# Mutating a nanobody at its interface with ArsD

The target, the arsenical resistance operon repressor ArsD from Lactobacillales: MINIIYYIKENDLPVFRSNEFEAFKVIHDKEYQKNYKLLKEIEFETIVQYVSEDNKNIKNKNVKVLLECNLDLLPIVTINEKIVCKKRILSLEELSELLDIGFSIQEDNL

The starting binder, a 114-residue nanobody: QVQLVESGGGLVQAEGSLRLSCLVSGDTDSLLIMGWYRQAPGKQREFVARIIFDDGTKYADSVRGRFTISKDNSKKTLYLQMGSLQPEDTAVYYCRLLDGGTYWGQGTQVTVSS

Backbone model:
Amino acid sequence: MINIIYYIKENDLPVFRSNEFEAFKVIHDKEYQKNYKLLKEIEFETIVQYVSEDNKNIKNKNVKVLLECNLDLLPIVTINEKIVCKKRILSLEELSELLDIGFSIQEDNL
Amino acid sequence: QVQLVESGGGLVQAEGSLRLSCLVSGDTDSLLIMGWYRQAPGKQREFVARIIFDDGTKYADSVRGRFTISKDNSKKTLYLQMGSLQPEDTAVYYCRLLDGGTYWGQGTQVTVSS
């Protein structure tokens, strides 16, 4: 089970216009995740958690500590509770290597 | 600015051992995806080993059982322990970091004599 959590500043979500965000939208699709499980026999899950000064209910201890003093570190991505990037989201190449598939090449040809 | 510096290459007899190191310097988010590649003269660069998460390892078939990849996050250093070296392992070995984009070291020469 691969658990990917995107922590995003609540007011910033719609600004991304990059290959990284397009790849995220593809892997966040439930039908895509269903097909991935059938093909790879390994399951992954994606979660978006919105964060603001008024809403810091974060269960991940390391993320909580980082954000206590600095929301400018958002976005933060964790994989299986480990922080893997700060102030950015995962790139297309990082997702491709993590998930061990070429689905991103197929997506780019849509 | 991220830089990768390999060390530990050299000349070794067949069946010998070497340990390569790759020091990561500069402003990085994480050392999530790192690996070793090699390029023999007149050949394309080829995959050797990769580590994801600190312990998710993958090896090229030609080195499985002989090479061990490892990482020390506190030292920002990637390692390749190479054992049972053969002349076919002669190449320039490159460290790779994937952190948003791909970063390469300048390489370290490994020469295995018979």

The site combines an acidic helix (ArsD Glu93, Glu94, Glu97), a hydrophobic patch (ArsD Ile79, Val84, Leu98) and a basic flank (ArsD Lys86, Arg88). The binder's CDR3 loop faces the acidic helix, CDR2 meets the patch, and CDR1 spans the strand around ArsD Val84 and the helix.

Numbering is sequential along each chain, with no antibody scheme. Every mutation is in the binder and is made on the template, the best design so far. All structures and outcomes here are computed, and none of these nanobodies has been made or measured.

## The acidic helix and neighboring strand

The first mutant combines Asp54His, Arg96Trp and Gly100Tyr. Asp54 grazes ArsD Lys82, Arg96 forms salt bridges with ArsD Glu93 and Glu97, and Gly100's backbone hydrogen-bonds to ArsD Ser91 and Glu94. The model says these mutations greatly weaken the interface. No reliable pose emerges, so lost charge pairing and crowding are only possible explanations.

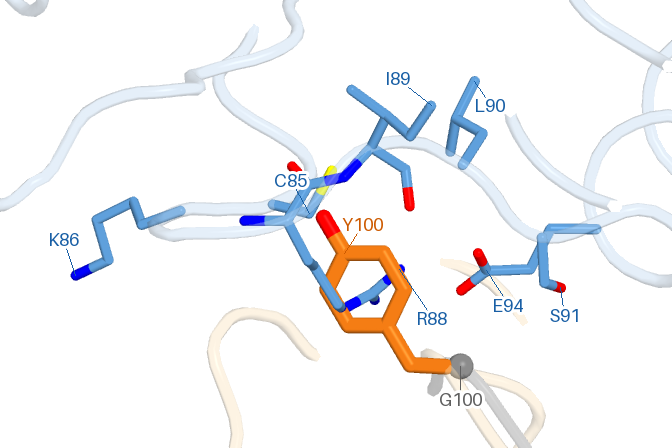
Gly100Tyr laid onto the template's pose near ArsD Arg88, Ser91 and Glu94, with the old residue gray, the new orange and the target blue. These views use one predicted model apiece and draw its polar contacts as dashes; a bond that most other predictions lack is treated as absent in the text.

Leu32Asn replaces a leucine resting on ArsD Val84. On a quick computational pass, it seems to hurt binding. Asparagine hydrogen-bonds to the ArsD Ile83 backbone, while binder Asp29 leaves ArsD Cys85. The polar bond probably cannot repay the lost packing.

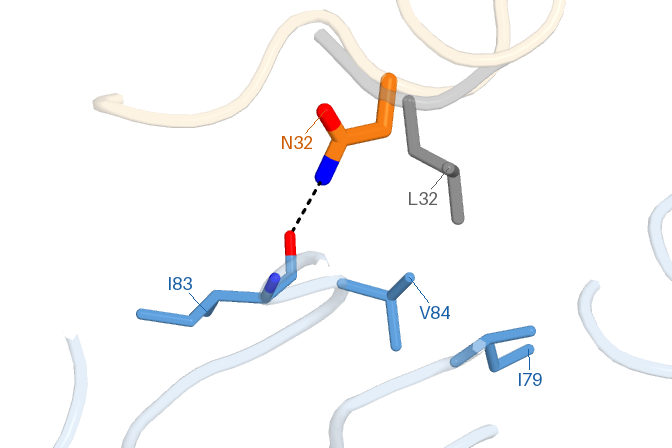
Leu32Asn beside ArsD Ile79, Ile83 and Val84.

Asp99Gly removes a carboxylate that pairs with ArsD Arg88 but lies near the like-charged ArsD Glu94. This binder is predicted to underperform the template. Glycine hardly reaches either, and binder Gly100 loses its bond to ArsD Ser91. Giving up the bridge with nothing in return likely outweighs any relief from repulsion.

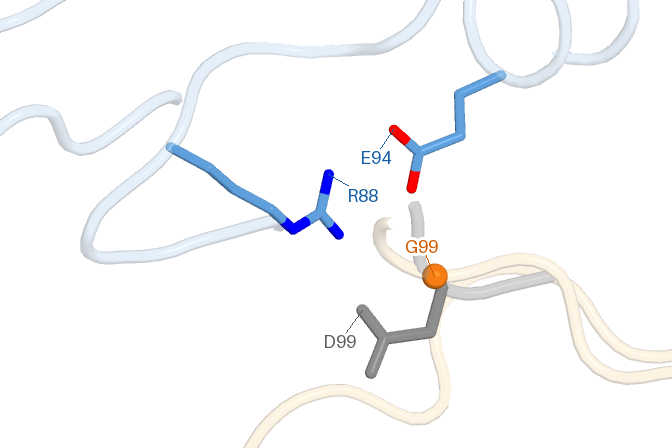
Asp99Gly near ArsD Arg88 and Glu94.

## CDR2 and the hydrophobic patch

Ile52Lys changes a residue that only brushes ArsD Glu97. Computationally, the mutant binds more favorably and becomes the template. Lysine lies against ArsD Leu98 and hydrogen-bonds to its backbone, apparently using both its hydrocarbon stem and its amine. Binder Arg50 also gains a salt bridge to ArsD Asp100.

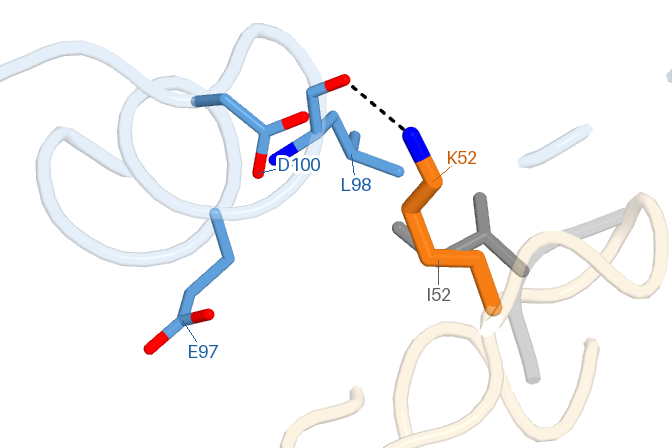
Ile52Lys beside ArsD Glu97, Leu98 and Asp100.

Asp54Val alters a residue with no consistent target contact. Carrying it, the modelled complex appears less stable than the template. Valine reaches ArsD Ile2 and Ile79, but binder Phe53 loses ArsD Leu98, suggesting that the new contact comes at its neighbor's expense.

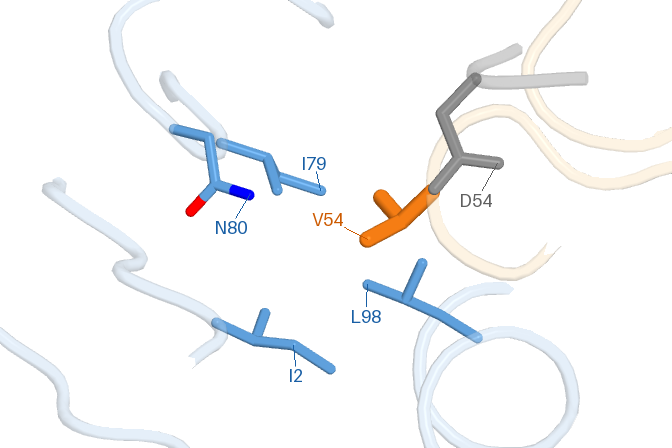
Asp54Val with ArsD Ile2, Ile79 and Leu98.

Lys52Val and Asp99Gln replace the side chains that engage ArsD Leu98 and Arg88, respectively. The model says the pair weakens the interface. Valine keeps the packing without the hydrogen bond, and glutamine only skims ArsD Arg88 and Glu94. A new bridge from binder Lys58 to ArsD Asp100 apparently does not compensate.

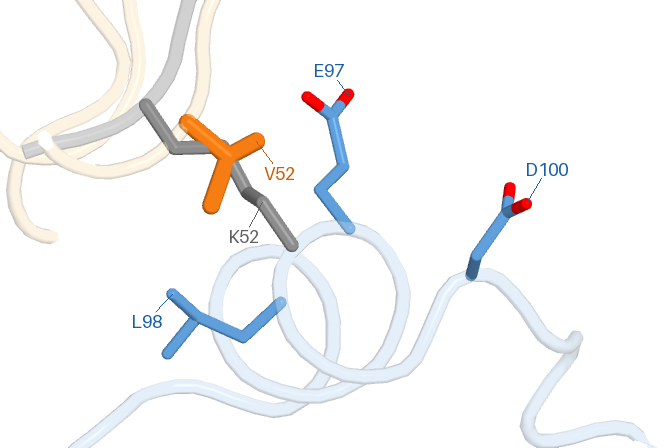
Lys52Val beside ArsD Glu97, Leu98 and Asp100.

Ser30Phe, Leu32Thr and Lys52Arg change two residues touching ArsD Val84 and one bonded to ArsD Leu98. A quick prediction suggests they hurt binding. Phenylalanine covers ArsD Ile83 through Lys86, and arginine preserves lysine's contacts. However, threonine lacks leucine's reach to ArsD Glu94 and Leu98, and binder Asp29 loses its bridge to ArsD Arg88. Either loss could contribute.

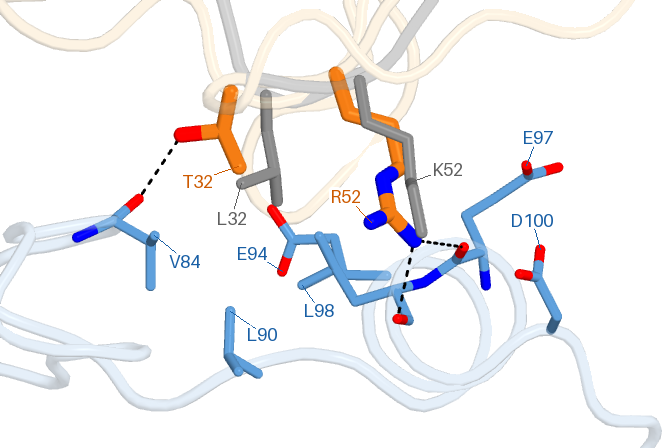
Leu32Thr and Lys52Arg with ArsD Val84, Glu94 and Leu98.

Lys52His, Arg96Gln and Gly100Asp alter residues bonded to ArsD Leu98 and the helix glutamates. This binder is predicted to fall far below the template, and its placement is uncertain. Removing positive charge and adding negative charge plausibly suits the acidic helix poorly.

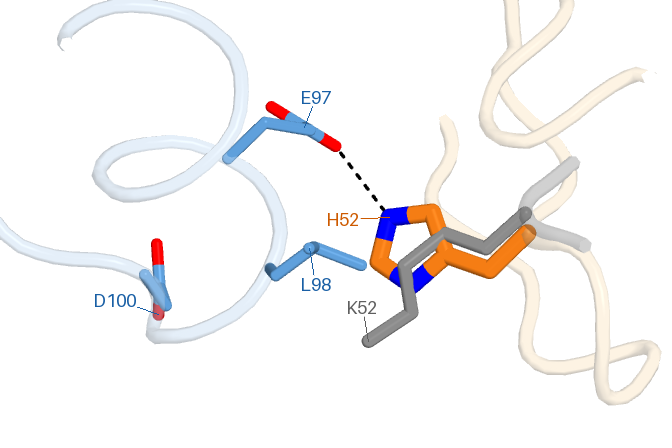
Lys52His with ArsD Glu97, Leu98 and Asp100.

Phe53Val replaces a ring that contacts ArsD Ile79, Lys82, Val84 and Leu98. Computationally, the mutant binds less favorably than the template. Valine retains only ArsD Val84, probably leaving the patch poorly covered in this setting.

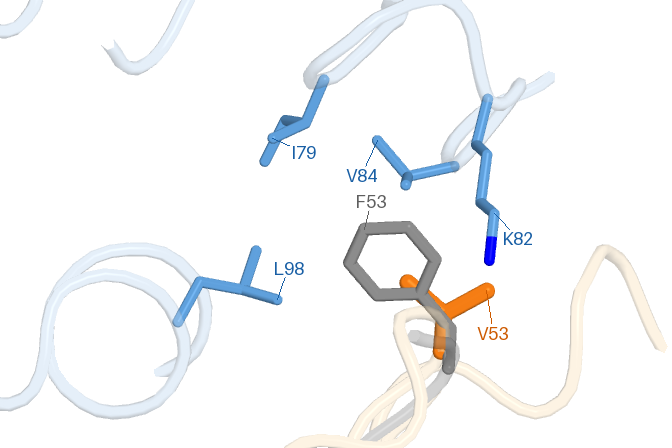
Phe53Val among ArsD Ile79, Lys82, Val84 and Leu98.

Phe53Val now comes with Asp99Gln, replacing both that ring and the aspartate paired with ArsD Arg88. Carrying both, the modelled complex appears more stable, and this mutant becomes the template. Valine contacts ArsD Ile79 and Lys82, with a backbone hydrogen bond to the latter, while glutamine bonds to the ArsD Val84 backbone. Binder Asp29 trades its salt bridge for packing along the same strand.

Each mutation appears in a poorer mutant above, so context matters. Together they may let the loops settle differently.

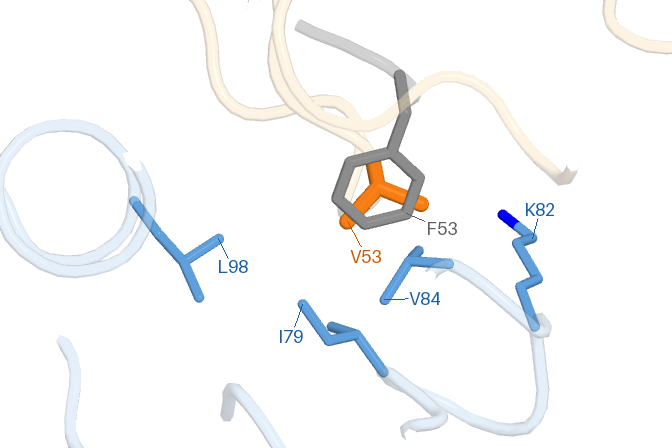
Phe53Val in the double mutant, with ArsD Ile79, Lys82 and Val84.

Lys52Val and Asp54Val replace a lysine now engaging ArsD Leu98 and Asp100 and an aspartate now touching ArsD Ile2. The model says the interface stays about as strong, and the template is retained. Val52 keeps only the packing, Val54 adds ArsD Asn80, and binder Arg50 gains a bridge to ArsD Glu97. Gains and losses may cancel.

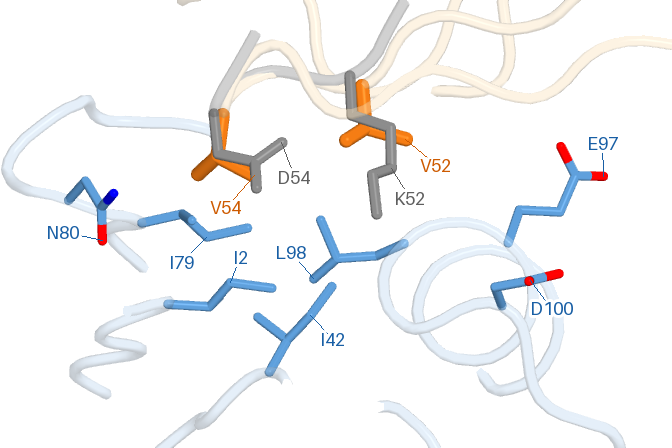
Lys52Val and Asp54Val with ArsD Ile2, Asn80 and Leu98.

## CDR1 between strand and helix

Leu32Val, Asp55Glu and Thr102Ser come together. Leu32 spans ArsD Val84, Leu90 and Glu94, Asp55 has no regular partner, and Thr102 grazes ArsD Glu93. A quick computational look suggests a large loss of binding. Valine reaches only ArsD Val84, while the other new residues make glancing contacts. Shortening residue 32 is the likeliest cause, though it is not isolated.

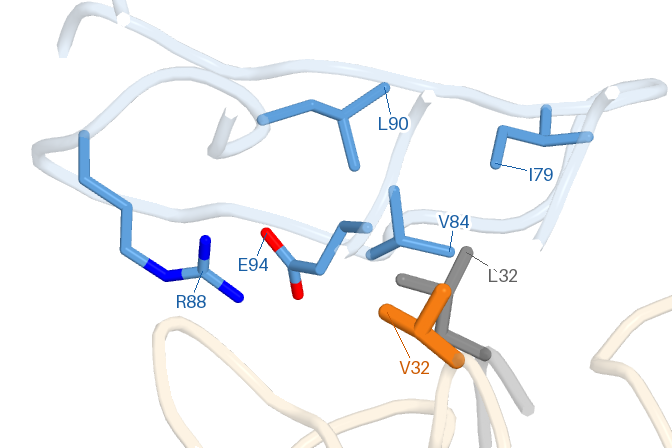
Leu32Val with ArsD Val84, Leu90 and Glu94.

Leu32Lys changes the same leucine, while Val53Phe and Gln99Asp revert the residues bonded to ArsD Lys82 and Val84. This binder is predicted to underperform the template by a wide margin. The restored residues regain their earlier contacts, and binder Asp29 loses its strand packing. Lysine pairs with ArsD Glu94 but sits near ArsD Arg88. Both that repulsion and the undoing of the paired mutations may contribute.

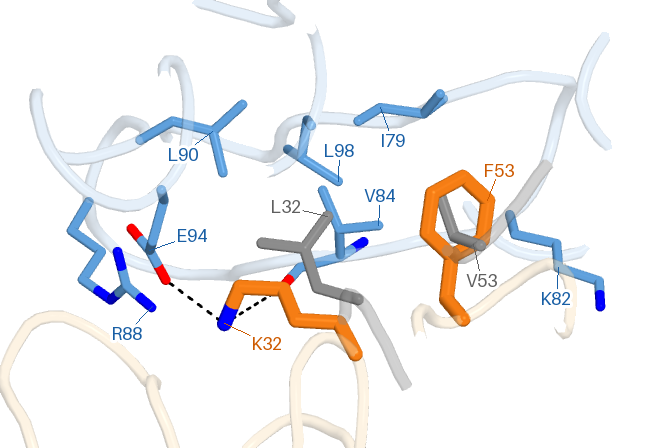
Leu32Lys and Val53Phe with ArsD Val84, Arg88 and Glu94.

Ile33Leu and Gly100Ile alter an isoleucine lying on ArsD Glu97 and Leu98 and the glycine bonded to ArsD Glu94. Computationally, the mutant binds far less favorably. There is no trustworthy pose to explain why, though a side chain at binder position 100 might crowd the helix.

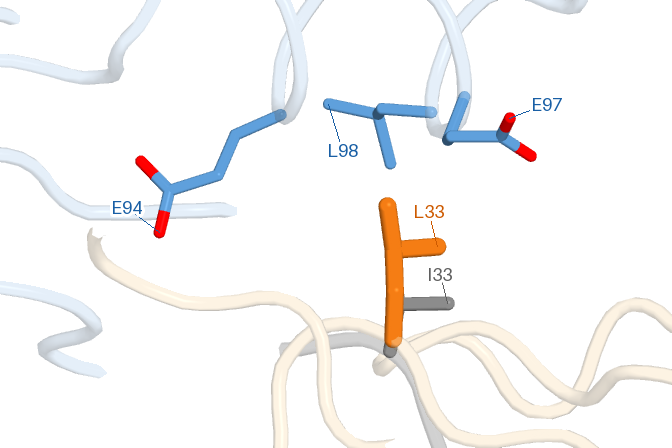
Ile33Leu with ArsD Glu94, Glu97 and Leu98.

## The rim of the site

Thr28Val, Asp54Val and Gly56Arg change peripheral residues, of which only Asp54 steadily touches the target, at ArsD Ile2. Carrying them, the modelled complex appears more stable, making this mutant the template. Val54 stays on ArsD Ile2, Arg56 reaches ArsD Ile42, and Val28 finds no lasting partner. Binder Asp27 gains a bridge to ArsD Lys86, and binder Lys52 bonds to the ArsD Glu97 backbone. A wider footprint may explain the gain, but no single mutation can be credited.

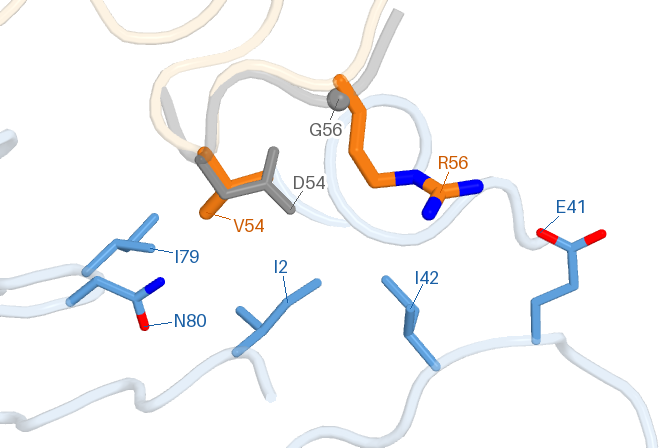
Asp54Val and Gly56Arg with ArsD Ile2, Ile42 and Ile79.

Asp29Leu and Thr102Tyr replace an aspartate paired with ArsD Lys86 and a threonine brushing ArsD Glu93. The model says they weaken the interface sharply. Leucine rests on ArsD Val84 and Lys86 without the charge pair. Tyrosine hydrogen-bonds to ArsD Glu93 and Glu97, while binder Arg96 loses its bridge to the former, suggesting competition for that glutamate.

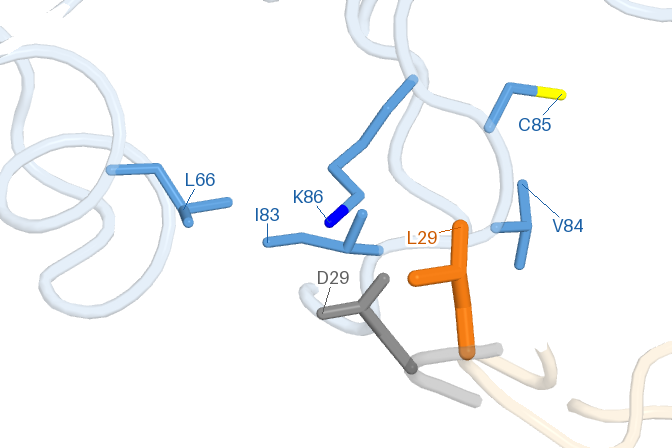
Asp29Leu beside ArsD Ile83, Val84 and Lys86.

## The whole interface

The best design carries Thr28Val, Ile52Lys, Phe53Val, Asp54Val, Gly56Arg and Asp99Gln. It is predicted to bind far better than the starting nanobody, with a confidently modelled interface.

Its sequence: QVQLVESGGGLVQAEGSLRLSCLVSGDVDSLLIMGWYRQAPGKQREFVARIKVVDRTKYADSVRGRFTISKDNSKKTLYLQMGSLQPEDTAVYYCRLLQGGTYWGQGTQVTVSS

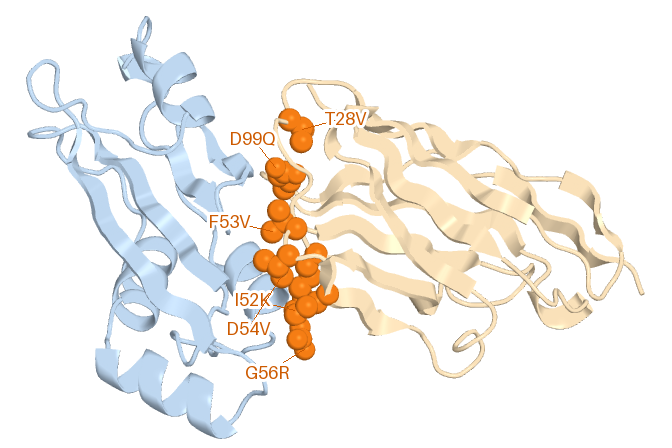
The final complex, with ArsD pale blue, the binder pale orange and the mutated side chains as orange spheres.

At the acidic helix, the predictions favor a positive Arg96, a hydrophobic Ile33 and Leu98, and a compact Gly100 in the binder, although none is varied alone. Along the strand, they favor a leucine at binder position 32, long enough to span the site, and acidic Asp27 and Asp29 facing ArsD Lys86.

In CDR2, they favor a long hydrogen-bond donor such as Lys52 beside ArsD Leu98, and a small hydrophobic Val53 provided that binder Gln99 accompanies it. Binder Val54 and Arg56 cover the nonpolar rim, with support only as part of a group.

The predictions argue against shortening binder Leu32 or making it polar, adding bulk or negative charge against the acidic helix, and surrendering salt bridges without compensating contacts.